The target was [ribosomal protein bS18]-alanine N-acetyltransferase from Shewanellaceae.

Target sequence: MKIEALGQHDAPNMAFIESEAHSHPMSEGALADCFGPLYRCSGLYRDDVLLGFAIVQQIVDEATLFDICVLPSAQGKGLGKLLLEQVIADAQNHGAQVLMLEVRASNMAAIGLYQRLGFTEIGRRKGYYPTIDGREDAVLMDLRLDTAD

Starting nanobody (VHH), numbered sequentially along the chain: ELQLVESGGGLVQAGGSLTVSCAASGRPVSTYPSGWSRQAPGKERELVAGIGIRGSTYYADSVKGRFTISRDNAKNTLYLQMNSLKPEDTAMYYCAAIIPLLGRSSPNDPSTYWGQGTQVTVSG

Predicted complex (target, then binder):
């Protein structure tokens, strides 16, 4: 397993993973916008095959996990955790004091993973995400990185 | 839902100043990373300035020292003060807010909310 920086040429492969992992994926055009100066894109490879990626936006000392995807066929093997650990390390290396994210309140597995990695809940956006029967909350979480030294 | 409406664009002479505004509604803009991008005819959209939730600011090298981004949370409004304008600053200016949407399940959950834009034209 290798984690490497992604470039604009990787957008078609990222769009494929996005479409397999999400019911309403980002378009290839929207993914291409994530190679601007505030973004870092990391890819998880096995034998030169892209299995997942993460997109982080960082404005000076504020990092936000924008997207994280693993191919469904590669899920359940700890690859999301591995990729997220690299995201955290990269944010620290780029001077982030905080890494923030938003997640559906019903996604207990993801919330559990984030908590095990040191994220804490800092708030909720009531009724933020649509569901088939209505709406559910977004859980806002952050990871403090400013305790280094 | 978050809606963004830009205003304040217009024609200005080179060396002049202009402030564009982005009125947000539906949700507080202060709770999202946000900023200004511009697009000149035949060119790709370019990030000009950004502001984080905690107020950290970013500026593209082409505008650093001339442009200032700010946010008035009470008015739910984002501003871009543009000084020392040059003909190459001529573009449609767009306000944006960045939505980190993990686990997407709806076409109405965009990663970025955009306004419709306001035209800035610098003659000179």
């Amino acid at each position: 397993m290798k984690i490497e920086a992604l470039g604009q040429h990787d957008a078609p492969n990222m769009a494929f993973i996005e479409s397999e992992a999400h019911s309403h994926p980002m378009s290839e055009g929207a993914l291409a916008d994530c190679f601007g100066p505030l973004y870092r894109c990391s890819g998880l490879y096995r034998d030169d095959v892209l299995l997942g990626f993460a997109i982080v936006q960082q404005i000076v000392d504020e990092a936000t996990l924008f997207d994280i995807c693993v191919l469904p066929s590669a899920q359940g093997k700890g690859l999301g955790k591995l990729l997220l650990e690299q995201v955290i390390a990269d944010a620290q290396n780029h001077g982030a004091q905080v890494l923030m994210l938003e997640v559906r309140a019903s996604n207990m597995a993801a919330i559990g993973l984030y908590q095990r990695l040191g994220f804490t809940e800092i708030g909720r956006r009531k009724g933020y995400y649509p569901t088939i029967d209505g709406r559910e909350d977004a859980v806002l979480m952050d990871l403090r990185l400013d305790t280094a030294d | 839902e978050l809606q963004l409406v830009e205003s304040g664009g217009g024609l200005v002479q080179a060396g002049g100043s202009l402030t564009v505004s982005c009125a947000a509604s539906g949700r507080p803009v202060s709770t999202y990373p946000s900023g200004w991008s511009r697009q000149a005819p035949g060119k790709e959209r370019e990030l000009v300035a950004g502001i984080g939730i905690r107020g950290s600011t970013y500026y593209a090298d082409s505008v650093k020292g001339r442009f200032t981004i700010s946010r008035d949370n009470a008015k739910n409004t984002l501003y871009l003060q543009m000084n020392s304008l040059k003909p190459e600053d001529t573009a449609m200016y767009y306000c944006a807010a960045i939505i980190p949407l993990l686990g997407r399940s709806s076409p109405n959950d965009p990663s970025t909310y955009w306004g419709q834009g306001t035209q800035v034209t610098v003659s000179g």

All structures and outcomes described here are computational predictions, and none was tested experimentally.

The first step introduced I53P into CDR2 of the binder, where the isoleucine lay against target M100 and its backbone hydrogen-bonded to target E62. Predicted engagement of the target intensified relative to the starting design. Proline kept the M100 contact but lost the hydrogen bond. Elsewhere, binder S105 reached target P130, while binder T31 and Y32 gave up interactions with target R125. The proline ring may have stiffened CDR2 in a favorable shape, outweighing these losses. This variant became the template for further mutations.

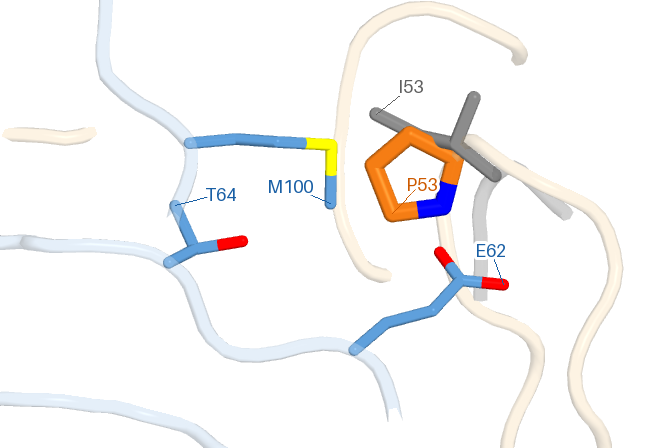
I53P, with the old side chain in gray, the new one in orange, and target E62, T64 and M100 in blue. These views use one predicted model apiece and draw its polar contacts as dashes; the description keeps to bonds found in a majority of the models.

The next mutation, S56T, altered a CDR2 serine that hydrogen-bonded to target D61 and E62 and sat closely against the latter. According to the prediction, the variant should bind far less tightly than the template. It could not be placed reliably on the target, so its contacts were unknown. Threonine retains a hydroxyl, which suggested that its extra methyl group was hard to fit beside these acidic residues. S56 was retained.

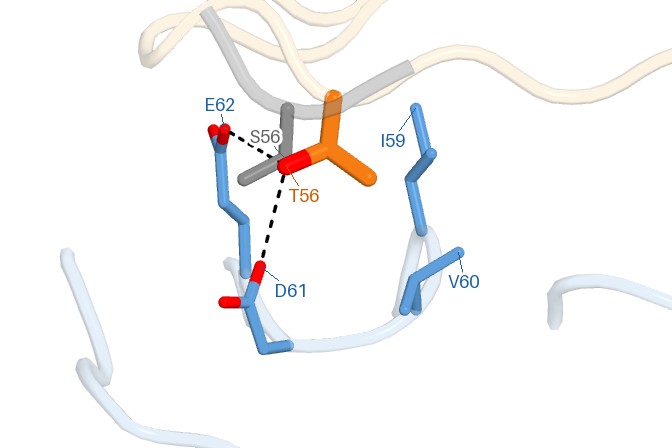
S56T beside target I59, V60, D61 and E62.

In CDR3, L102K replaced a leucine that rested on L65, in a strand of the target. It seemed from the modelling that the variant bound much less strongly than the template. No dependable bound arrangement emerged. A plausible cause was the cost of stripping water from a charged amine to place it against a nonpolar residue. The mutation was discarded.

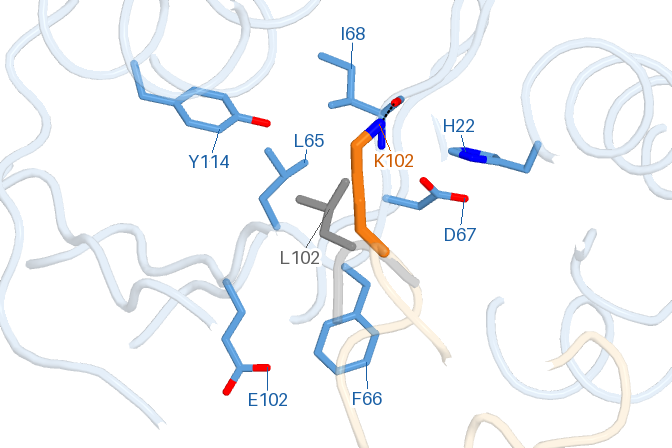
L102K with target residues including L65, F66, D67, I68 and Y114.

I98W, also in CDR3, changed an isoleucine that touched the aromatic target residues Y39 and F66. Our model estimated that the mutation boosted binding. Tryptophan stayed against F66 and exchanged Y39 for target Q57, while binder L102 gained a main-chain hydrogen bond with the backbone of F66. The broad indole ring probably covered these strands more fully and may have helped seat the rest of the loop. I98W joined I53P in the template.

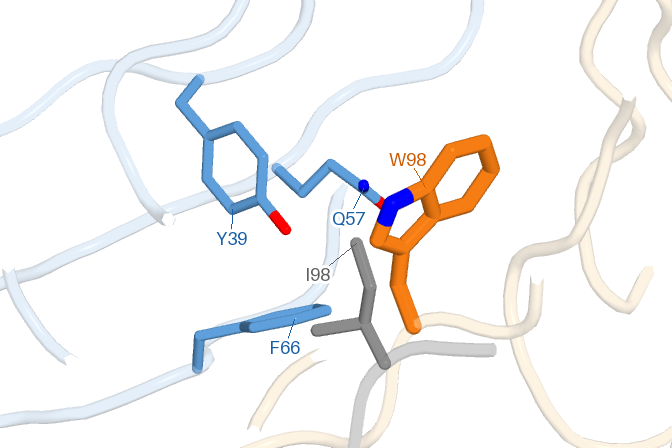
I98W near target Y39, Q57 and F66.

P53R revisited CDR2, exchanging the proline that contacted target M100 for arginine. The computed verdict was reduced binding. Arginine preserved that contact and restored the backbone hydrogen bond to target E62, but brought its positive charge close to target R125. Binder T31 also lost contact with R125, and binder S111 lost its hydrogen bond to target A30. Charge repulsion and a more flexible loop were both plausible causes, and P53 stayed.

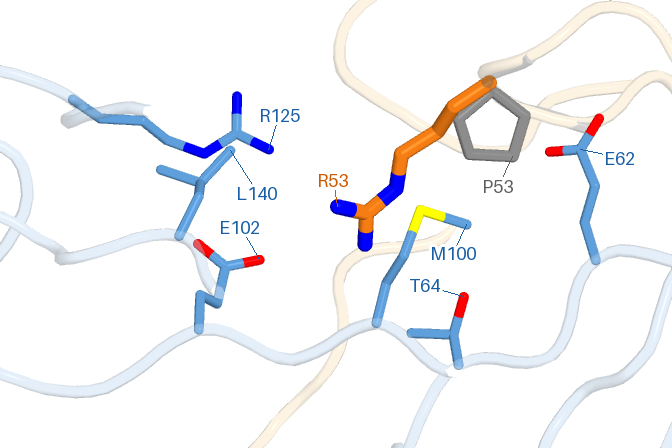
P53R among target E62, T64, M100, E102, R125 and L140.

The following step, S111I, removed a CDR3 hydroxyl that hydrogen-bonded to the backbone of A30, in a target helix. Modelled engagement of the target persisted essentially unchanged. Isoleucine instead made nonpolar contacts with target M26, C34 and F66, which apparently offset the missing hydrogen bond. The template kept serine.

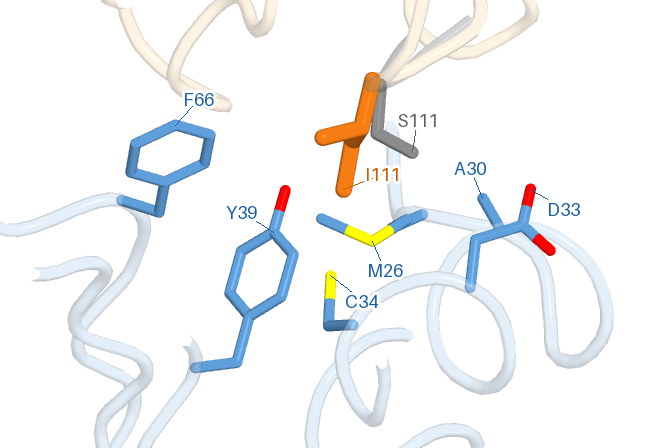
S111I with target residues including M26, A30, C34 and F66.

In CDR1, R27K substituted an arginine that lay against target Y128 and hydrogen-bonded to it. The variant was expected to bind about as well as the template. Lysine reproduced both interactions, suggesting that the guanidinium group offered nothing here that a long side chain ending in an amine could not. The mutation was not carried forward.

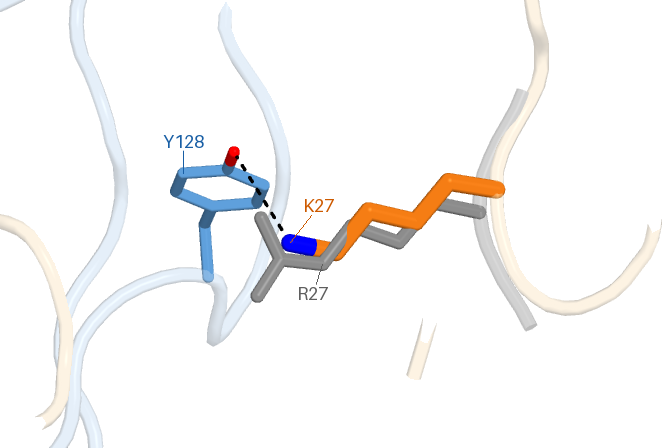
R27K next to target Y128.

P33G removed the ring of a CDR1 proline that leaned on target Q57. In the prediction, this variant seemed to bind more strongly than the template. Glycine only grazed target I59, and binder Y32 lost a hydrogen bond to target Y128, but binder W98 now made contact with I59. The benefit was therefore probably indirect, with the smaller, more flexible residue leaving the tryptophan room to settle. The template now carried P33G, I53P and I98W.

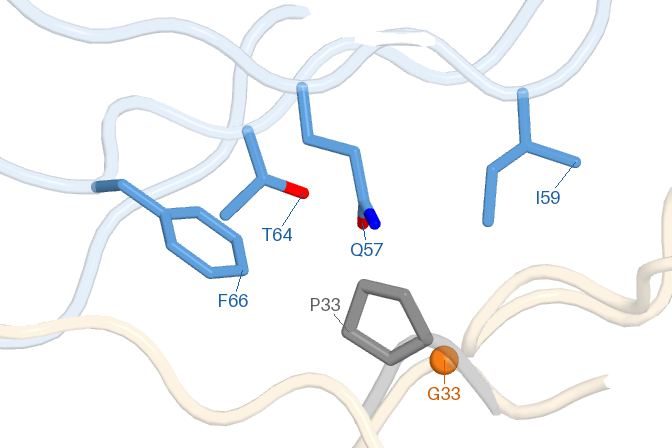
P33G near target Q57, I59, T64 and F66.

W98Y then exchanged one aromatic residue for another in CDR3, where tryptophan spanned target L38, Q57, I59 and F66. Our model estimated that this did not appreciably change binding. Tyrosine held on to L38, Q57 and F66, though not I59. A smaller aromatic ring appeared sufficient, which also cautioned against attributing the preceding gain to the I59 contact alone. W98 remained in the template.

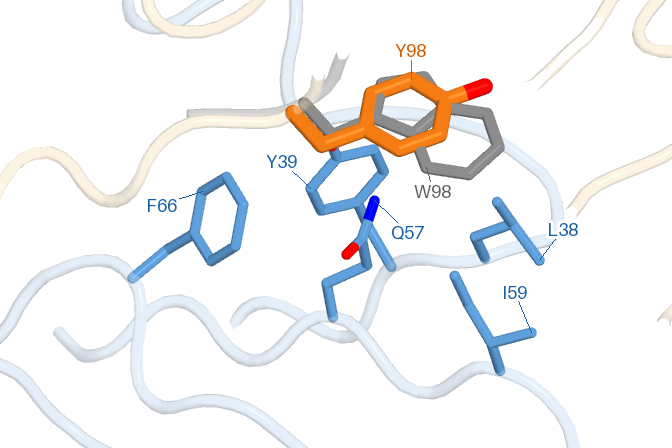
W98Y with target L38, Y39, Q57, I59 and F66.

T31L placed a larger, nonpolar side chain in CDR1, where threonine touched target R125. The predicted verdict was essentially unchanged binding. Leucine rested on the same arginine, and binder Y32 recovered its hydrogen bond to target Y128. The contact with R125 apparently did not depend on a hydroxyl or profit from added bulk. The mutation was not adopted.

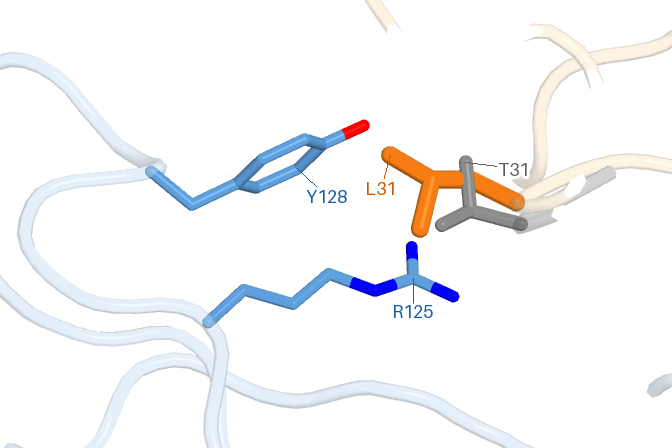
T31L beside target R125 and Y128.

S105G deleted a CDR3 side chain that contacted H24 and P130, both in target loops. Computed engagement of the target remained about the same. Glycine made only glancing contact with target H24, R104 and P130, and the bond between binder Y32 and target Y128 appeared again. The serine contacts probably contributed little, or their loss was balanced elsewhere. The template was left as it was.

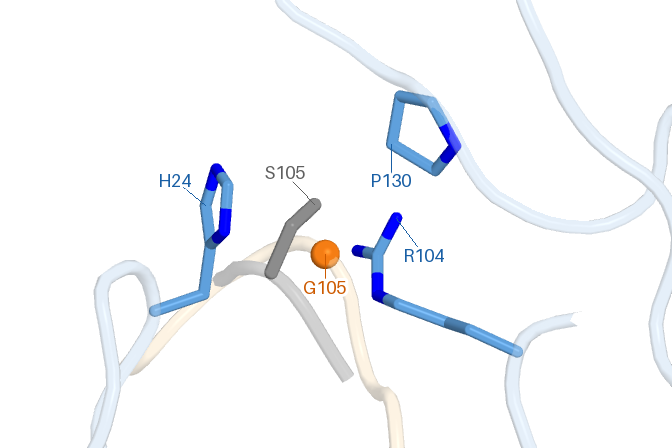
S105G near target H24, R104 and P130.

L102M returned to the CDR3 leucine, which now lay along target L65, F66 and D67, its backbone hydrogen-bonding to the F66 main chain and to target Y129. By the model's estimate, the variant should bind about as tightly as the template. Methionine preserved all these interactions, while binder Y32 and G103 gained hydrogen bonds to target Y128 and binder P107 met target H24. Set against the lysine result, this suggested that a long, flexible side chain was acceptable provided it was nonpolar. Leucine was kept.

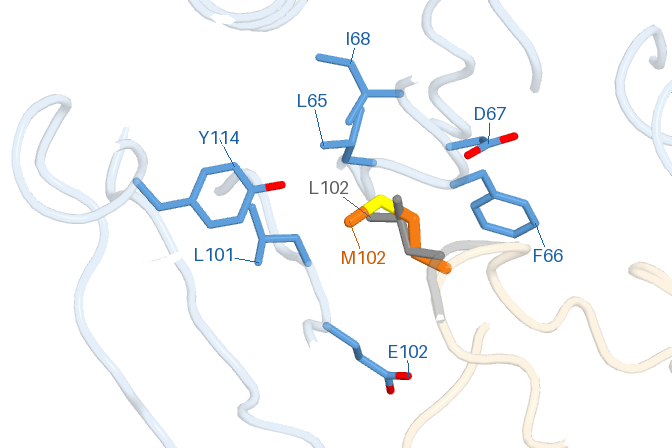
L102M with target residues including L65, F66, D67 and I68.

I51Y enlarged a CDR2 residue that only brushed target I59. The modelled variant seemed to bind about as strongly as the template. Tyrosine likewise scarcely reached I59, and binder R54 lost contact with target V98. The position probably lay too far from the target for a larger ring to be useful, and the template kept I51.

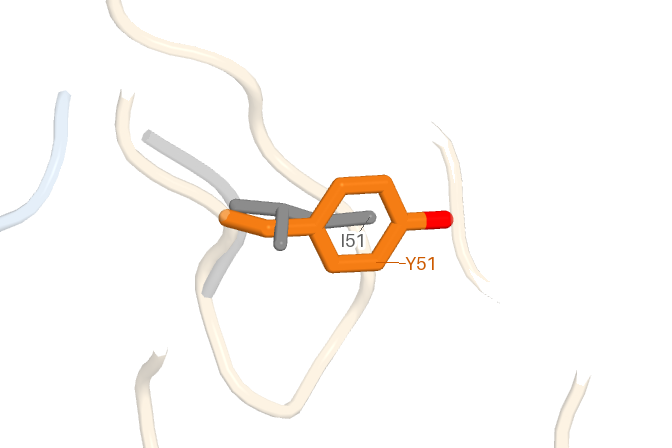
I51Y, with no target residue near enough to be drawn.

R27Q removed the charge from the CDR1 arginine that hydrogen-bonded to target Y128. Our model estimated that binding was little changed. Glutamine bonded to target R125 instead, while binder Y32 came against target E102 and formed hydrogen bonds to it and to Y128. CDR1 thus appeared able to rearrange its polar contacts without needing a positive charge at this position. R27 was retained.

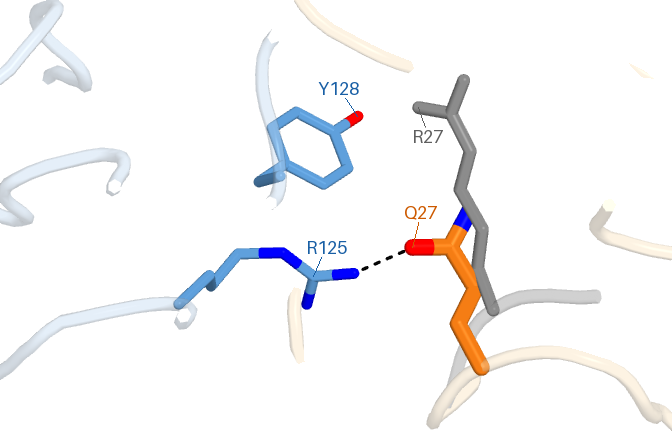
R27Q beside target R125 and Y128.

S56Y put an aromatic ring in place of the CDR2 serine that hydrogen-bonded to target D61 through its side chain and to target E62 through both side chain and backbone. The computed verdict was greatly reduced binding. Tyrosine leaned on D61 but made none of those bonds, and binder G55 lost its backbone bond to E62. Binder P53 and R54 both lost contact with target M100, with P53 meeting E62 instead. Together with S56T, this implied that added bulk disturbed the close fit of CDR2. The mutation was rejected.

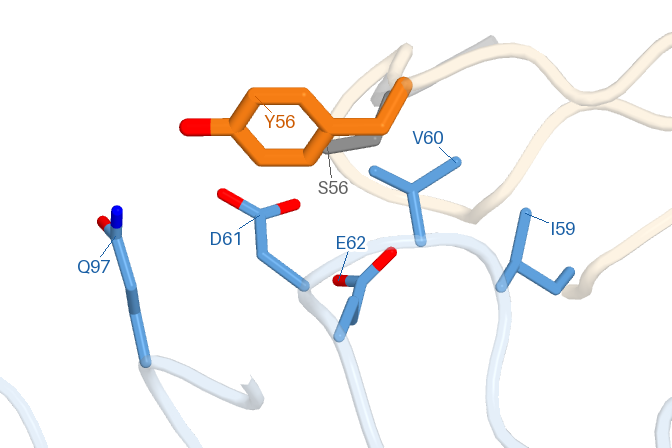
S56Y with target I59, V60, D61, E62 and Q97.

W98N introduced a small amide in CDR3, where the indole covered target L38, Q57, I59 and F66. Predicted engagement of the target waned. Asparagine still touched Q57 and F66 and added a hydrogen bond to Q57, but no longer reached L38 or I59. Neither that bond nor the one regained between binder Y32 and target Y128 appeared to compensate for the broad ring surface that tryptophan and tyrosine supplied. W98 stayed.

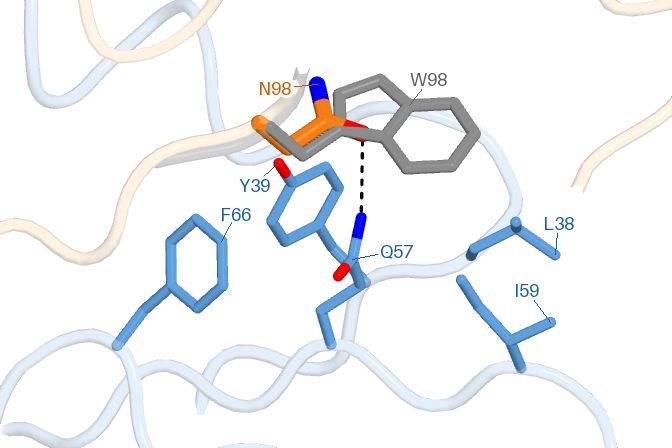
W98N among target L38, Y39, Q57, I59 and F66.

The best design overall combined P33G, I53P and I98W. It was predicted to bind far more strongly than the starting nanobody, and its interface was modelled with confidence.

Final sequence: ELQLVESGGGLVQAGGSLTVSCAASGRPVSTYGSGWSRQAPGKERELVAGIGPRGSTYYADSVKGRFTISRDNAKNTLYLQMNSLKPEDTAMYYCAAWIPLLGRSSPNDPSTYWGQGTQVTVSG

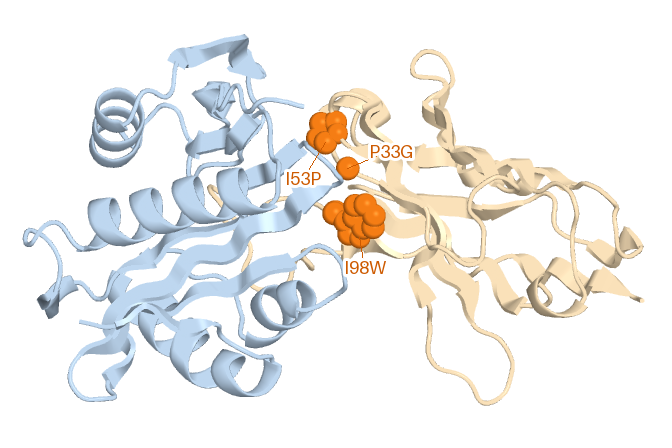
The final complex, with the target in pale blue, the binder in pale orange and the side chains that differ from the start as orange spheres.

Taken together, the predictions favored a binder that covered the target strands around Q57, L65 and F66 with nonpolar CDR3 residues. Binder position 98 did best with an aromatic ring, tryptophan or tyrosine, and position 102 with leucine or methionine. In the final model, binder P100 and L101, which were never varied, extended this surface, and the backbones of binder L101 and L102 paired with that of target F66. In CDR2, the predictions favored proline at 53 against target M100 and serine at 56, whose small hydroxyl side chain bonded to target D61 and E62. In CDR1, glycine was preferred to proline at 33, possibly to accommodate the aromatic residue at 98.

The substitutions tried at binder positions 27, 31, 51, 105 and 111 made little predicted difference, even when they added contacts. The changes to avoid, on these predictions, were above all a larger side chain at binder position 56 or a lysine at 102, followed by an arginine at 53, close to target R125, and a small polar residue in place of the ring at 98.